# Side-chain substitutions in a nanobody designed against a CDI immunity protein

The target was a CDI immunity protein domain-containing protein from Paenibacillus, possibly just one domain of it.

Target sequence: MSNENTYEKKLIDLYYFAIGDGNFIKALEKYCNGQGFGNEHIWCLFSGELEEWEEGYFGENGVCYFFDHPAVDEDVTIVLDYPTFYGYLKEASEAYLLQHSDDKDLVESRLHEIKRKFEII

Starting nanobody, numbered sequentially along the chain: QVQLVESGGGLVQAGGSLRLSCAASGSTIEDDILGWYRQAPGKERELVAAIIADIYLTYYADSVKGRFTISRDNAKNTVYLQMNSLKPEDTAVYYCAALDSSSGRLYWGQGTQVTVSS

Folding the sequences together gives this model.
């Protein structure tokens, strides 16, 4: 039915849905520090949070999202490179600002910091 | 525009059951993510359950898995949360939420109170 990118987008949408509007700014602040954010079952980690010898290491330059059962039939992980992570983050940020326009300068400032930190062109 | 109206909340004894309903009206939500959040006094709003029908995916928070079931009736444009084996810790205002996947817009219901007495 759907291709891999459609399924990936649905899962990333679920990730931001699980964060909700109330935690979006907090999530941005965590990403600025190279740290993941989420709840006990839908969350993410940045590459810099794991060493090569650690369980669950997924490479050097990316963001890994975790979706624990019962969200799917089996535990699911998605690894995004930084440009793809940023693309979805921009979409989520635009959606957030539709209903929180007073945060525009703050959100744009955080996005610039994140883009710079991860050298996204 | 989507409007979401919750019903089915109330006062129930521990161990009891309730079924929450969320009727959607306005624009279609057929490809959306639908879910239930709850917020207890003094706590942050948390996702309890979600359903993404077009990829056959459901999510449940660990605190409710095995006890709560989310379902959808497309003909009635309604989402349900069947809550069994209720505990005092389940006491909260329960909110229906819908994410319109095409616009990214998030819609909220007004909430329905669930109170579980010991």
């Amino acid at each position: 039915m759907s291709n891999e990118n459609t399924y990936e987008k649905k899962l990333i949408d679920l990730y931001y849905f699980a964060i909700g509007d109330g935690n979006f700014i907090k999530a941005l602040e965590k990403y600025c520090n190279g740290q993941g954010f989420g709840n006990e079952h839908i969350w993410c980690l940045f590459s810099g949070e794991l060493e090569e010898w650690e369980e669950g290491y997924f490479g050097e330059n990316g963001v890994c999202y975790f979706f624990d059962h019962p969200a799917v039939d089996e535990d699911v992980t998605i690894v995004l490179d930084y440009p793809t992570f940023y693309g979805y983050l921009k979409e989520a940020s635009e959606a957030y600002l539709l209903q929180h326009s007073d945060d525009k300068d703050l959100v744009e400032s955080r996005l610039h910091e994140i883009k710079r930190k991860f050298e996204i062109i | 525009q989507v409007q979401l109206v919750e019903s089915g909340g109330g006062l129930v004894q521990a161990g009891g059951s309730l079924r929450l309903s969320c009727a959607a009206s306005g624009s279609t939500i057929e490809d959306d993510i639908l879910g239930w959040y709850r917020q207890a006094p003094g706590k942050e709003r948390e996702l309890v359950a979600a359903i993404i029908a077009d990829i056959y995916l459901t999510y449940y928070a660990d605190s409710v898995k095995g006890r709560f079931t989310i379902s959808r009736d497309n003909a009635k444009n309604t989402v349900y949360l069947q809550m069994n084996s209720l505990k005092p810790e389940d006491t909260a205002v329960y909110y229906c939420a819908a994410l319109d996947s095409s616009s990214g817009r998030l819609y909220w219901g007004q909430g329905t109170q669930v109170t579980v007495s010991s």

All structures and outcomes here were computed, and none was tested in the lab.

## Trial 1: Asp54 to Val, Tyr59 to Arg, Ser101 to Asn

Together, these binder substitutions were predicted to diminish binding sharply, leaving the starting design as the current lead. In CDR2, Asp54 had formed a salt bridge with target Lys10, and Tyr59 had rested against target Ile42 and Ala71. Ser101 in CDR3 had only grazed that lysine. The variant could not be placed reliably, so lost charge pairing and lost aromatic packing were only possible explanations.

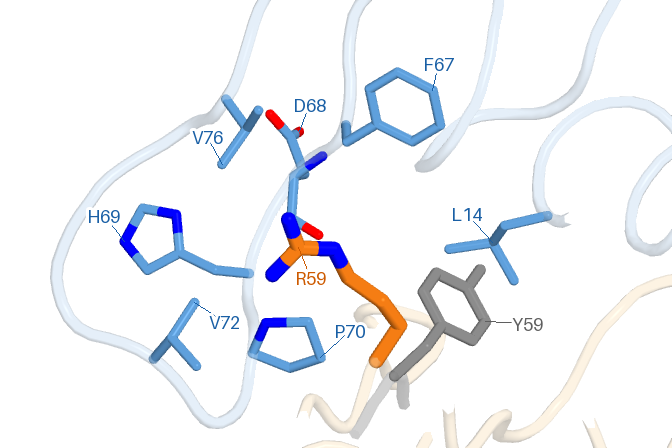
Binder Tyr59 to Arg near target Phe67, Pro70 and Val72, with the old side chain gray, the new one orange and target residues blue. Only one of the repeated predictions is pictured each time, with dashes for its possible hydrogen bonds; the description keeps to bonds found in a majority of the models.

## Trial 2: Asp31 to Asn, Ala50 to Ser, Leu106 to Val

Predicted affinity fell steeply, and the set was dropped. The backbone of CDR1's Asp31 had hydrogen-bonded to target Lys10. Ala50 in CDR2 and Leu106 in CDR3 had both touched target Phe17, with Leu106 also making a backbone hydrogen bond to target Gln99. Disturbing the nonpolar surroundings of Phe17 may have hurt, but no trustworthy binding arrangement emerged to confirm it.

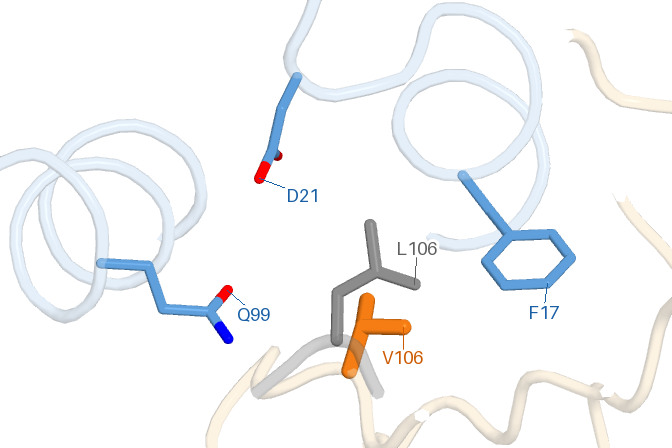
Binder Leu106 to Val, with target Phe17, Asp21 and Gln99.

## Trial 3: Ser101 to Asp

Predicted affinity hardly moved, so the serine stayed. Aspartate turned a glancing contact with target Lys10 into a salt bridge, but it also sat close to the negative charge of target Asp13. Attraction and repulsion may have cancelled out.

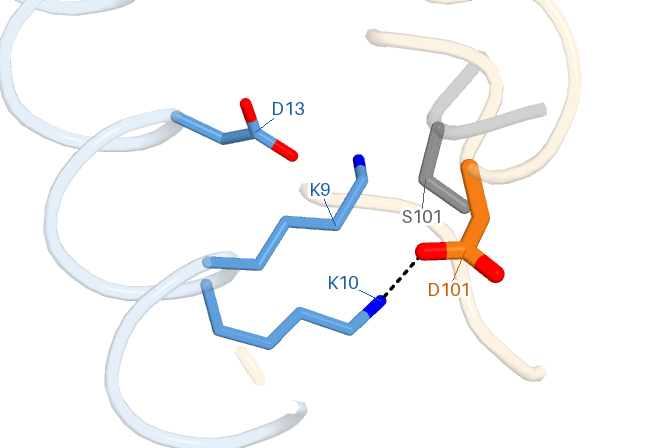
Binder Ser101 to Asp beside target Lys9, Lys10 and Asp13.

## Trial 4: Asp54 to Leu, Tyr59 to Ala, Leu99 to Asn

This combination underperformed in silico and was not kept. Leu54 could not form the salt bridge to target Lys10, and Ala59 only just reached target Ile42 and Ala71. In CDR3, Asn99 merely brushed target Asp13 and Phe17, where leucine had made firm contact. With every substituted site loosening at once, the blame could not be divided.

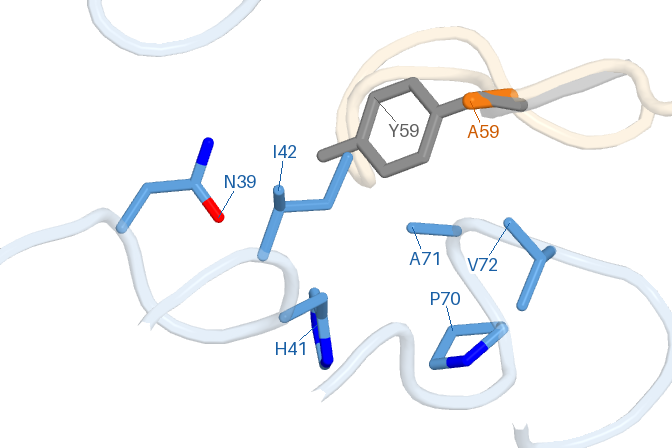
Binder Tyr59 to Ala near target Ile42, Ala71 and Val72.

## Trial 5: Gly35 to Lys, Leu57 to Asn, Tyr59 to Asp

These substitutions were expected to reduce affinity greatly, and the current lead was retained. Gly35 in CDR1 had lain at the edge of target Phe17, while CDR2's Leu57 had touched target Val72 and Tyr59 had covered target Ile42 and Ala71. The modelled complex was too uncertain to interpret, though charged and polar groups plausibly suited these nonpolar surfaces poorly.

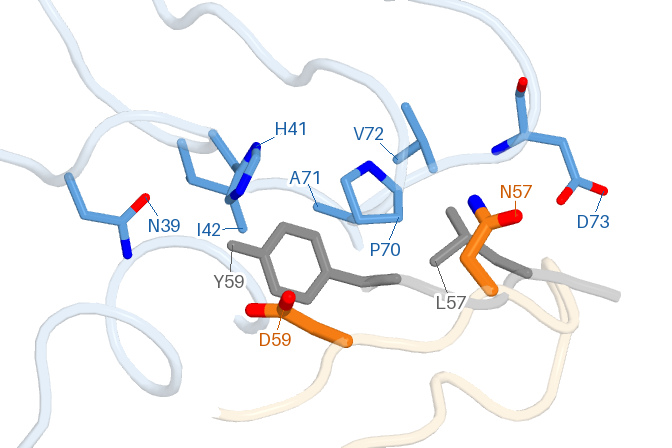
Binder Leu57 to Asn and Tyr59 to Asp, with target Ile42, Ala71, Val72 and Asp73.

## Trial 6: Gly35 to Phe, Ser101 to Pro, Leu106 to Val

Predicted affinity decreased, and none of these went forward. Phe35 gained firm contact with target Phe17, as did Pro101 with target Lys10. Val106 still touched Phe17 but lost the backbone hydrogen bond to target Gln99.

Elsewhere, binder Tyr59 picked up target Leu14, and binder Ile33 left target Asp13, Leu14 and Phe17 for Lys10. The new contacts seemed to come at the price of a shifted fit.

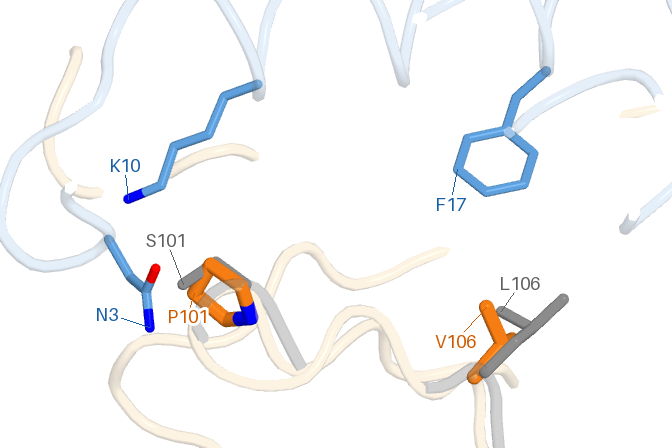
Binder Leu106 to Val and Ser101 to Pro near target Asn3, Lys10 and Phe17, with the old binder overlaid on the new pose.

## Trial 7: Leu57 to Phe

This substitution was predicted to boost binding substantially, and the variant became the current lead. Leucine at this CDR2 position had reached only target Val72. Phenylalanine kept that contact and added target Leu11, Leu14 and Phe67. Its broad ring apparently filled a hydrophobic pocket between a target helix and strand, burying surface that leucine had left unused.

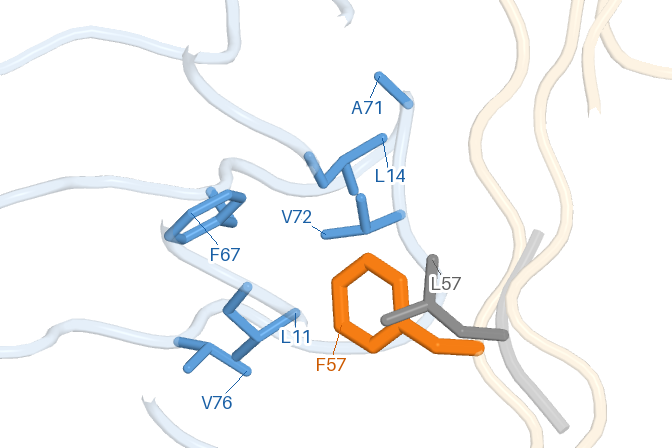
Binder Leu57 to Phe among target Leu11, Leu14, Phe67 and Val72.

## Trial 8: Leu99 to Ser

The serine variant outperformed the current lead in silico and replaced it, carrying Phe57 along. Leu99 had touched target Asp13 and Phe17, whereas serine touched only Phe17. Binder Asp31 also lost its backbone hydrogen bond to target Lys10. Since contacts were only lost, they did not explain the gain.

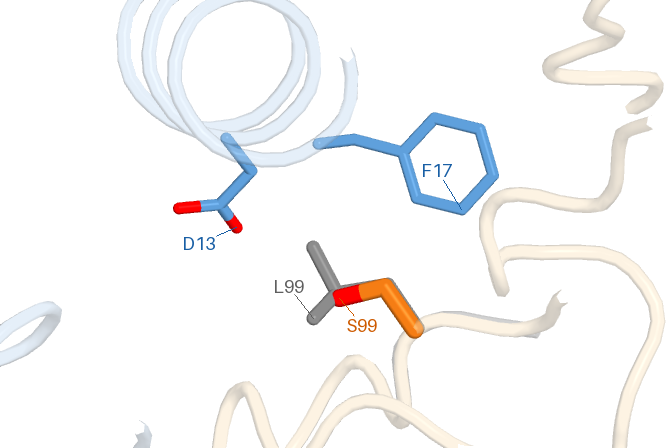
Binder Leu99 to Ser next to target Asp13 and Phe17.

## Trial 9: Leu34 to Val

Modelled binding was essentially unchanged, and leucine was kept. Either side chain at this CDR1 position had only marginal contact with target Phe17. The backbone hydrogen bond from binder Asp31 to target Lys10 returned without evident benefit, suggesting that it mattered little.

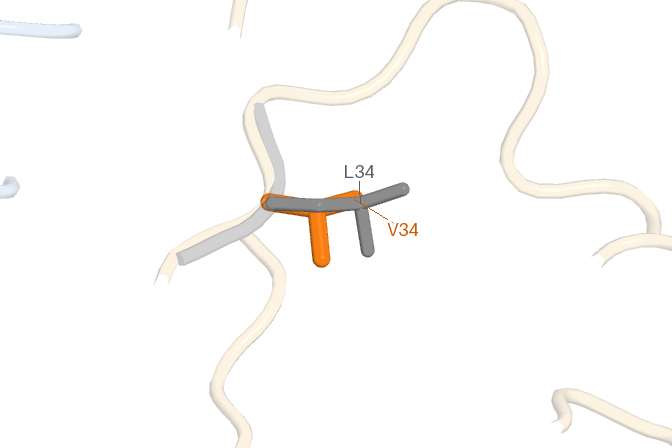
Binder Leu34 to Val, with no target residue near enough to draw.

## Trial 10: Leu106 to Tyr

Tyrosine was expected to reduce affinity, so it was set aside. In the current lead, Leu106 lay against target Phe17 and Gly20. Tyr106 kept Phe17, exchanged Gly20 for target Ala95 and made a backbone hydrogen bond to target Gln99. The ring may have been awkward to accommodate, but the contacts gave no clear reason for the decline.

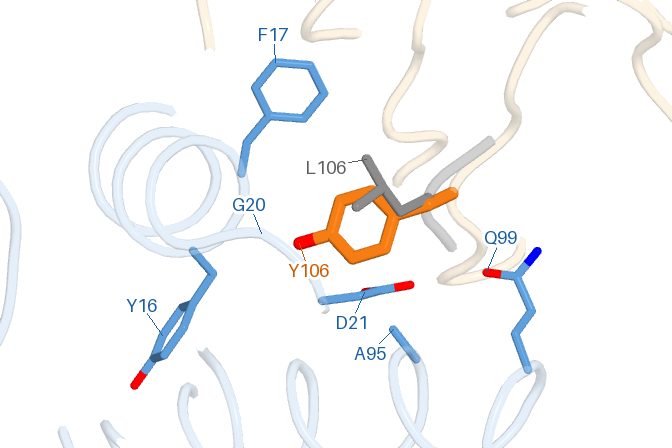
Binder Leu106 to Tyr, with target Phe17, Gly20, Ala95 and Gln99.

## Trial 11: Ser99 to Tyr, Gly104 to Asn, Leu106 to Asn

Predicted affinity increased, and all three CDR3 substitutions entered the current lead. Tyr99 reached target Asp13 as well as Phe17. Where Gly104 had only skimmed target Ala95, Asn104 settled against it and hydrogen-bonded to the backbone of target Glu91. Asn106 gave up target Phe17 and Gly20 but made a backbone hydrogen bond to target Gln99.

The loop may have gained a better hold on the helix spanning Glu91 to Gln99, though no single substitution could be credited.

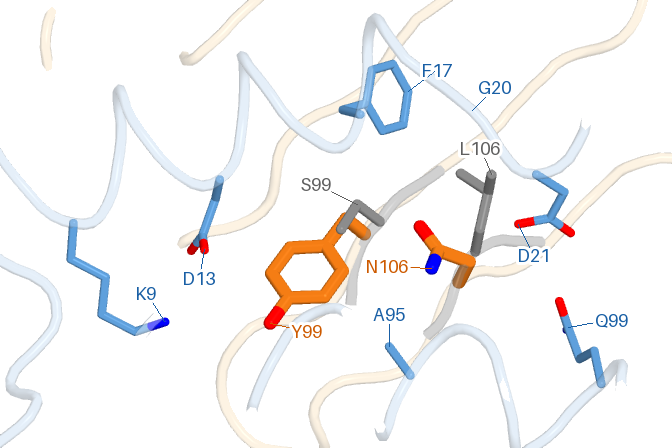
Binder Leu106 to Asn and Ser99 to Tyr, with target Asp13, Phe17, Gly20 and Gln99.

## Trial 12: Tyr99 to Phe

The two variants performed alike in silico, and tyrosine remained. Both rings lay against target Asp13 and Phe17, so the hydroxyl appeared dispensable.

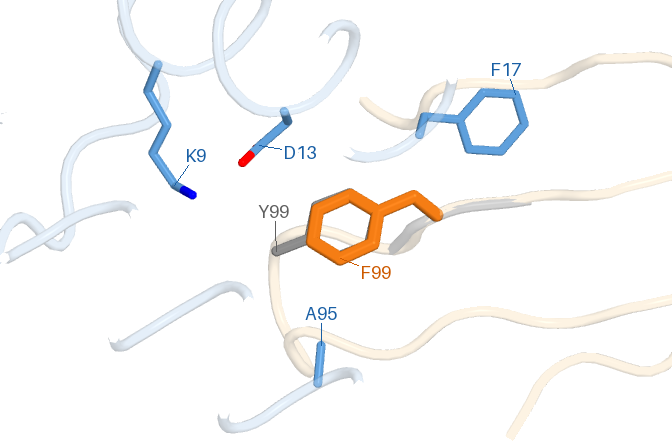
Binder Tyr99 to Phe near target Lys9, Asp13, Phe17 and Ala95.

## Trial 13: Glu30 to Asp

No real change in binding was predicted, and the substitution was not adopted. Neither acid at this CDR1 position made lasting contact with the target, which probably made side-chain length unimportant.

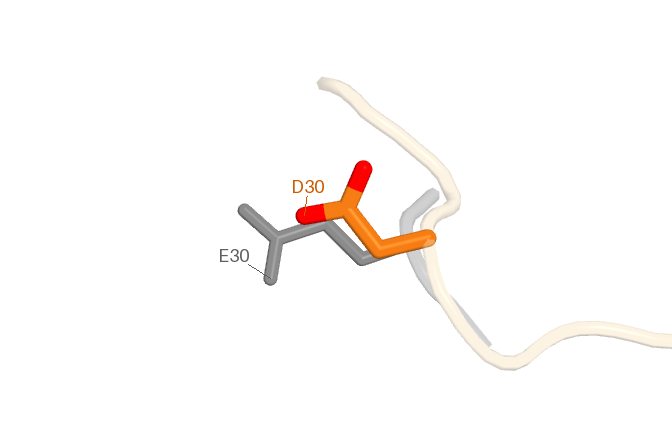
Binder Glu30 to Asp, with no target residue close enough to show.

## Trial 14: Ile33 to Asn

A large drop in predicted affinity ruled this variant out. Ile33 in CDR1 had nestled against target Asp13, Leu14 and Phe17. Asparagine kept Phe17 and hydrogen-bonded to target Lys10 and Asp13, but lost Leu14.

Binder Ile55 and Tyr59 gained target Leu11 and Leu14, respectively. However, Tyr59 lost target Val72, binder Ala97 lost target Phe17, and binder Asn106 lost its hydrogen bond to target Gln99. The new polar bonds apparently could not replace isoleucine's close nonpolar fit.

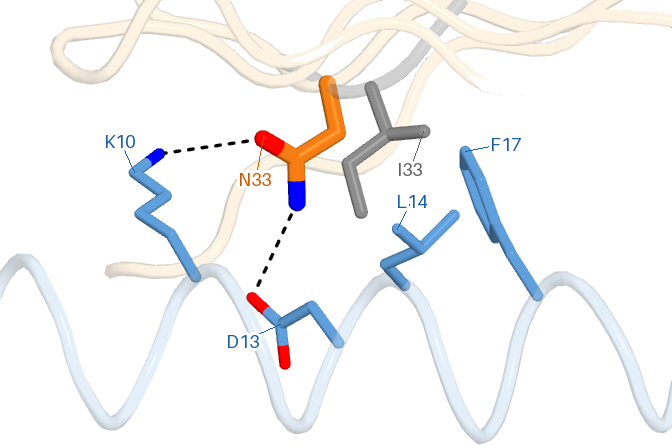
Binder Ile33 to Asn facing target Lys10, Asp13, Leu14 and Phe17.

## Trial 15: Ser103 to Ala

Computed affinity stayed level, so Ser103 was left in place. This CDR3 position had no persistent contact with the target in either form, and removing its hydroxyl seemed to cost nothing.

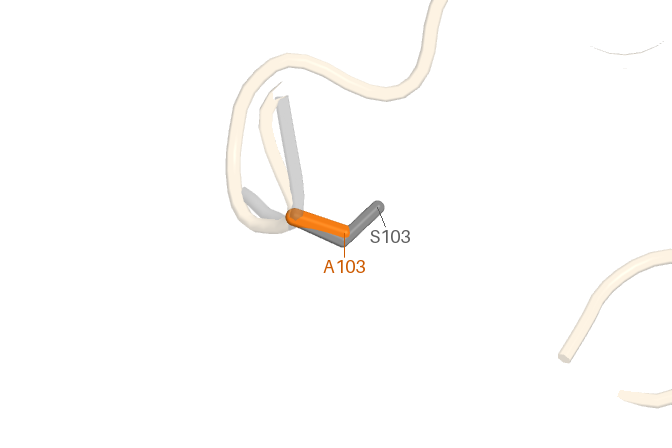
Binder Ser103 to Ala, with no target residue within drawing range.

## Trial 16: Ile55 to Leu

This CDR2 substitution was neutral in silico and was not carried forward. Both isomers touched target Tyr7 and Lys10, suggesting that the site tolerated either branching pattern. Binder Phe57 additionally reached target Val76, with no apparent payoff.

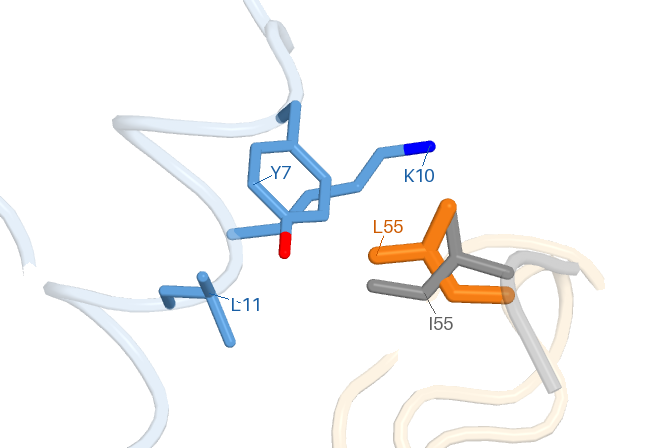
Binder Ile55 to Leu alongside target Tyr7, Lys10 and Leu11.

## Trial 17: Ile33 to Trp

Tryptophan was predicted to diminish binding severely, and isoleucine stayed. Trp33 preserved the contacts with target Asp13, Leu14 and Phe17 and added a hydrogen bond to the backbone of target Lys10. However, binder Ile52 lost target Leu14, and binder Tyr59 lost target Val72. The large ring probably displaced its neighbors. Together with the asparagine result, this suggested that position 33 needed both nonpolar character and modest size.

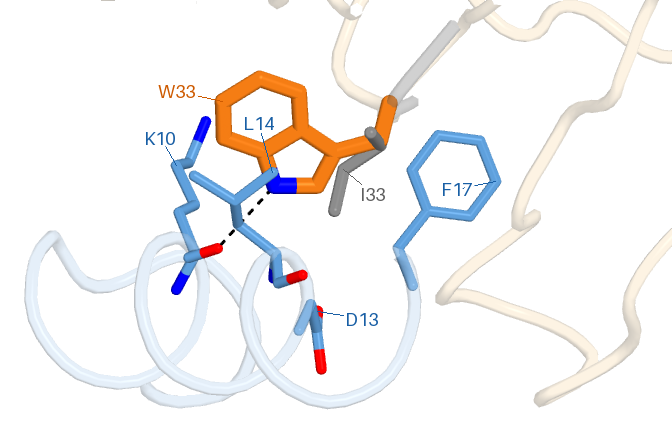
Binder Ile33 to Trp against target Lys10, Asp13, Leu14 and Phe17.

## Trial 18: Ala50 to Ile

The isoleucine variant underperformed the current lead in silico and was discarded. Alanine had touched only target Phe17, while isoleucine also reached target Leu14 and Ala18. Around it, binder Leu47 lost target Phe17, Phe57 lost target Leu11, and Tyr59 traded target Ala71 for His41. The extra bulk seemed to wedge apart surfaces that already fitted.

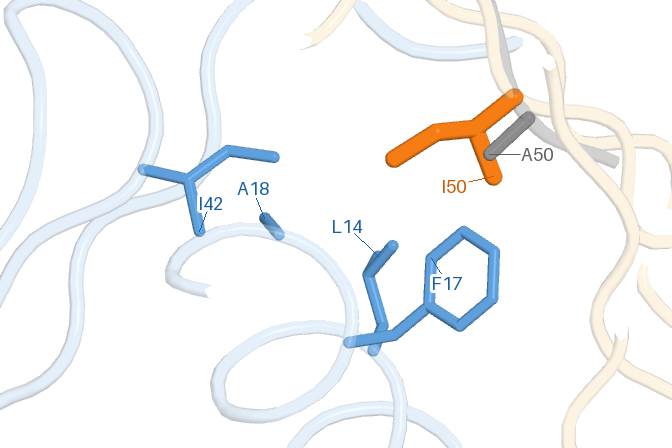
Binder Ala50 to Ile among target Leu14, Phe17, Ala18 and Ile42.

## The resulting design

The best design overall came from trial 11. It differed from the start by Leu57 to Phe, Leu99 to Tyr, Gly104 to Asn and Leu106 to Asn. It far outperformed the starting nanobody in silico, and its interface was modelled with confidence.

Final sequence: QVQLVESGGGLVQAGGSLRLSCAASGSTIEDDILGWYRQAPGKERELVAAIIADIYFTYYADSVKGRFTISRDNAKNTVYLQMNSLKPEDTAVYYCAAYDSSSNRNYWGQGTQVTVSS

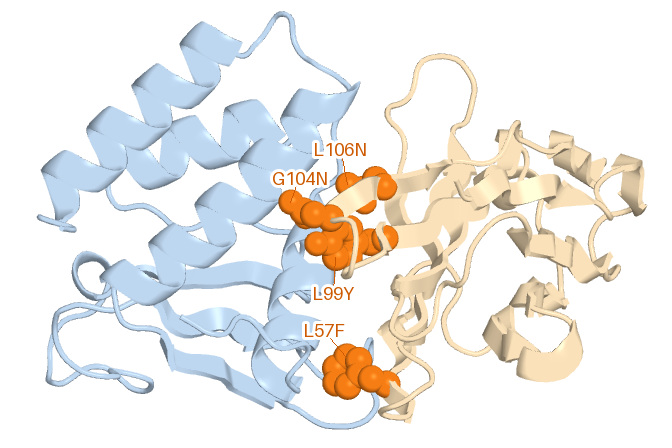
The whole final complex, with the target pale blue, the binder pale orange and side chains that differ from the start as orange spheres.

## What the predictions favored against this target

The predictions favored a close, mostly nonpolar fit around target Leu14 and Phe17. Binder Ile33, Tyr37, Leu47, Ala50, Ala97 and Tyr99 surrounded Phe17, with Tyr37 also hydrogen-bonding to its backbone. Position 33 did best with a medium-sized aliphatic side chain, and position 50 with a small one. The clearest gain came from an aromatic ring at binder position 57, set among target Leu11, Leu14, Phe67 and Val72.

Binder Ile52, Asp54 and Ile55 held target Lys10 through nonpolar contact and a salt bridge, while Tyr59 covered target Ile42, Ala71 and Val72. Keeping the acid at 54 and the ring at 59 looked prudent, although both were only replaced in combinations. In CDR3, Tyr or Phe served equally at 99, and Asn104 and Asn106 were favored as part of a set, hydrogen-bonding to target Glu91 and Gln99.

The predictions argued against a polar or oversized residue at binder position 33, extra bulk at 50 and tyrosine at 106. Conservative changes at 30, 34, 55 and 103 offered nothing, and added contacts tended to disappoint when they disturbed the packing around them.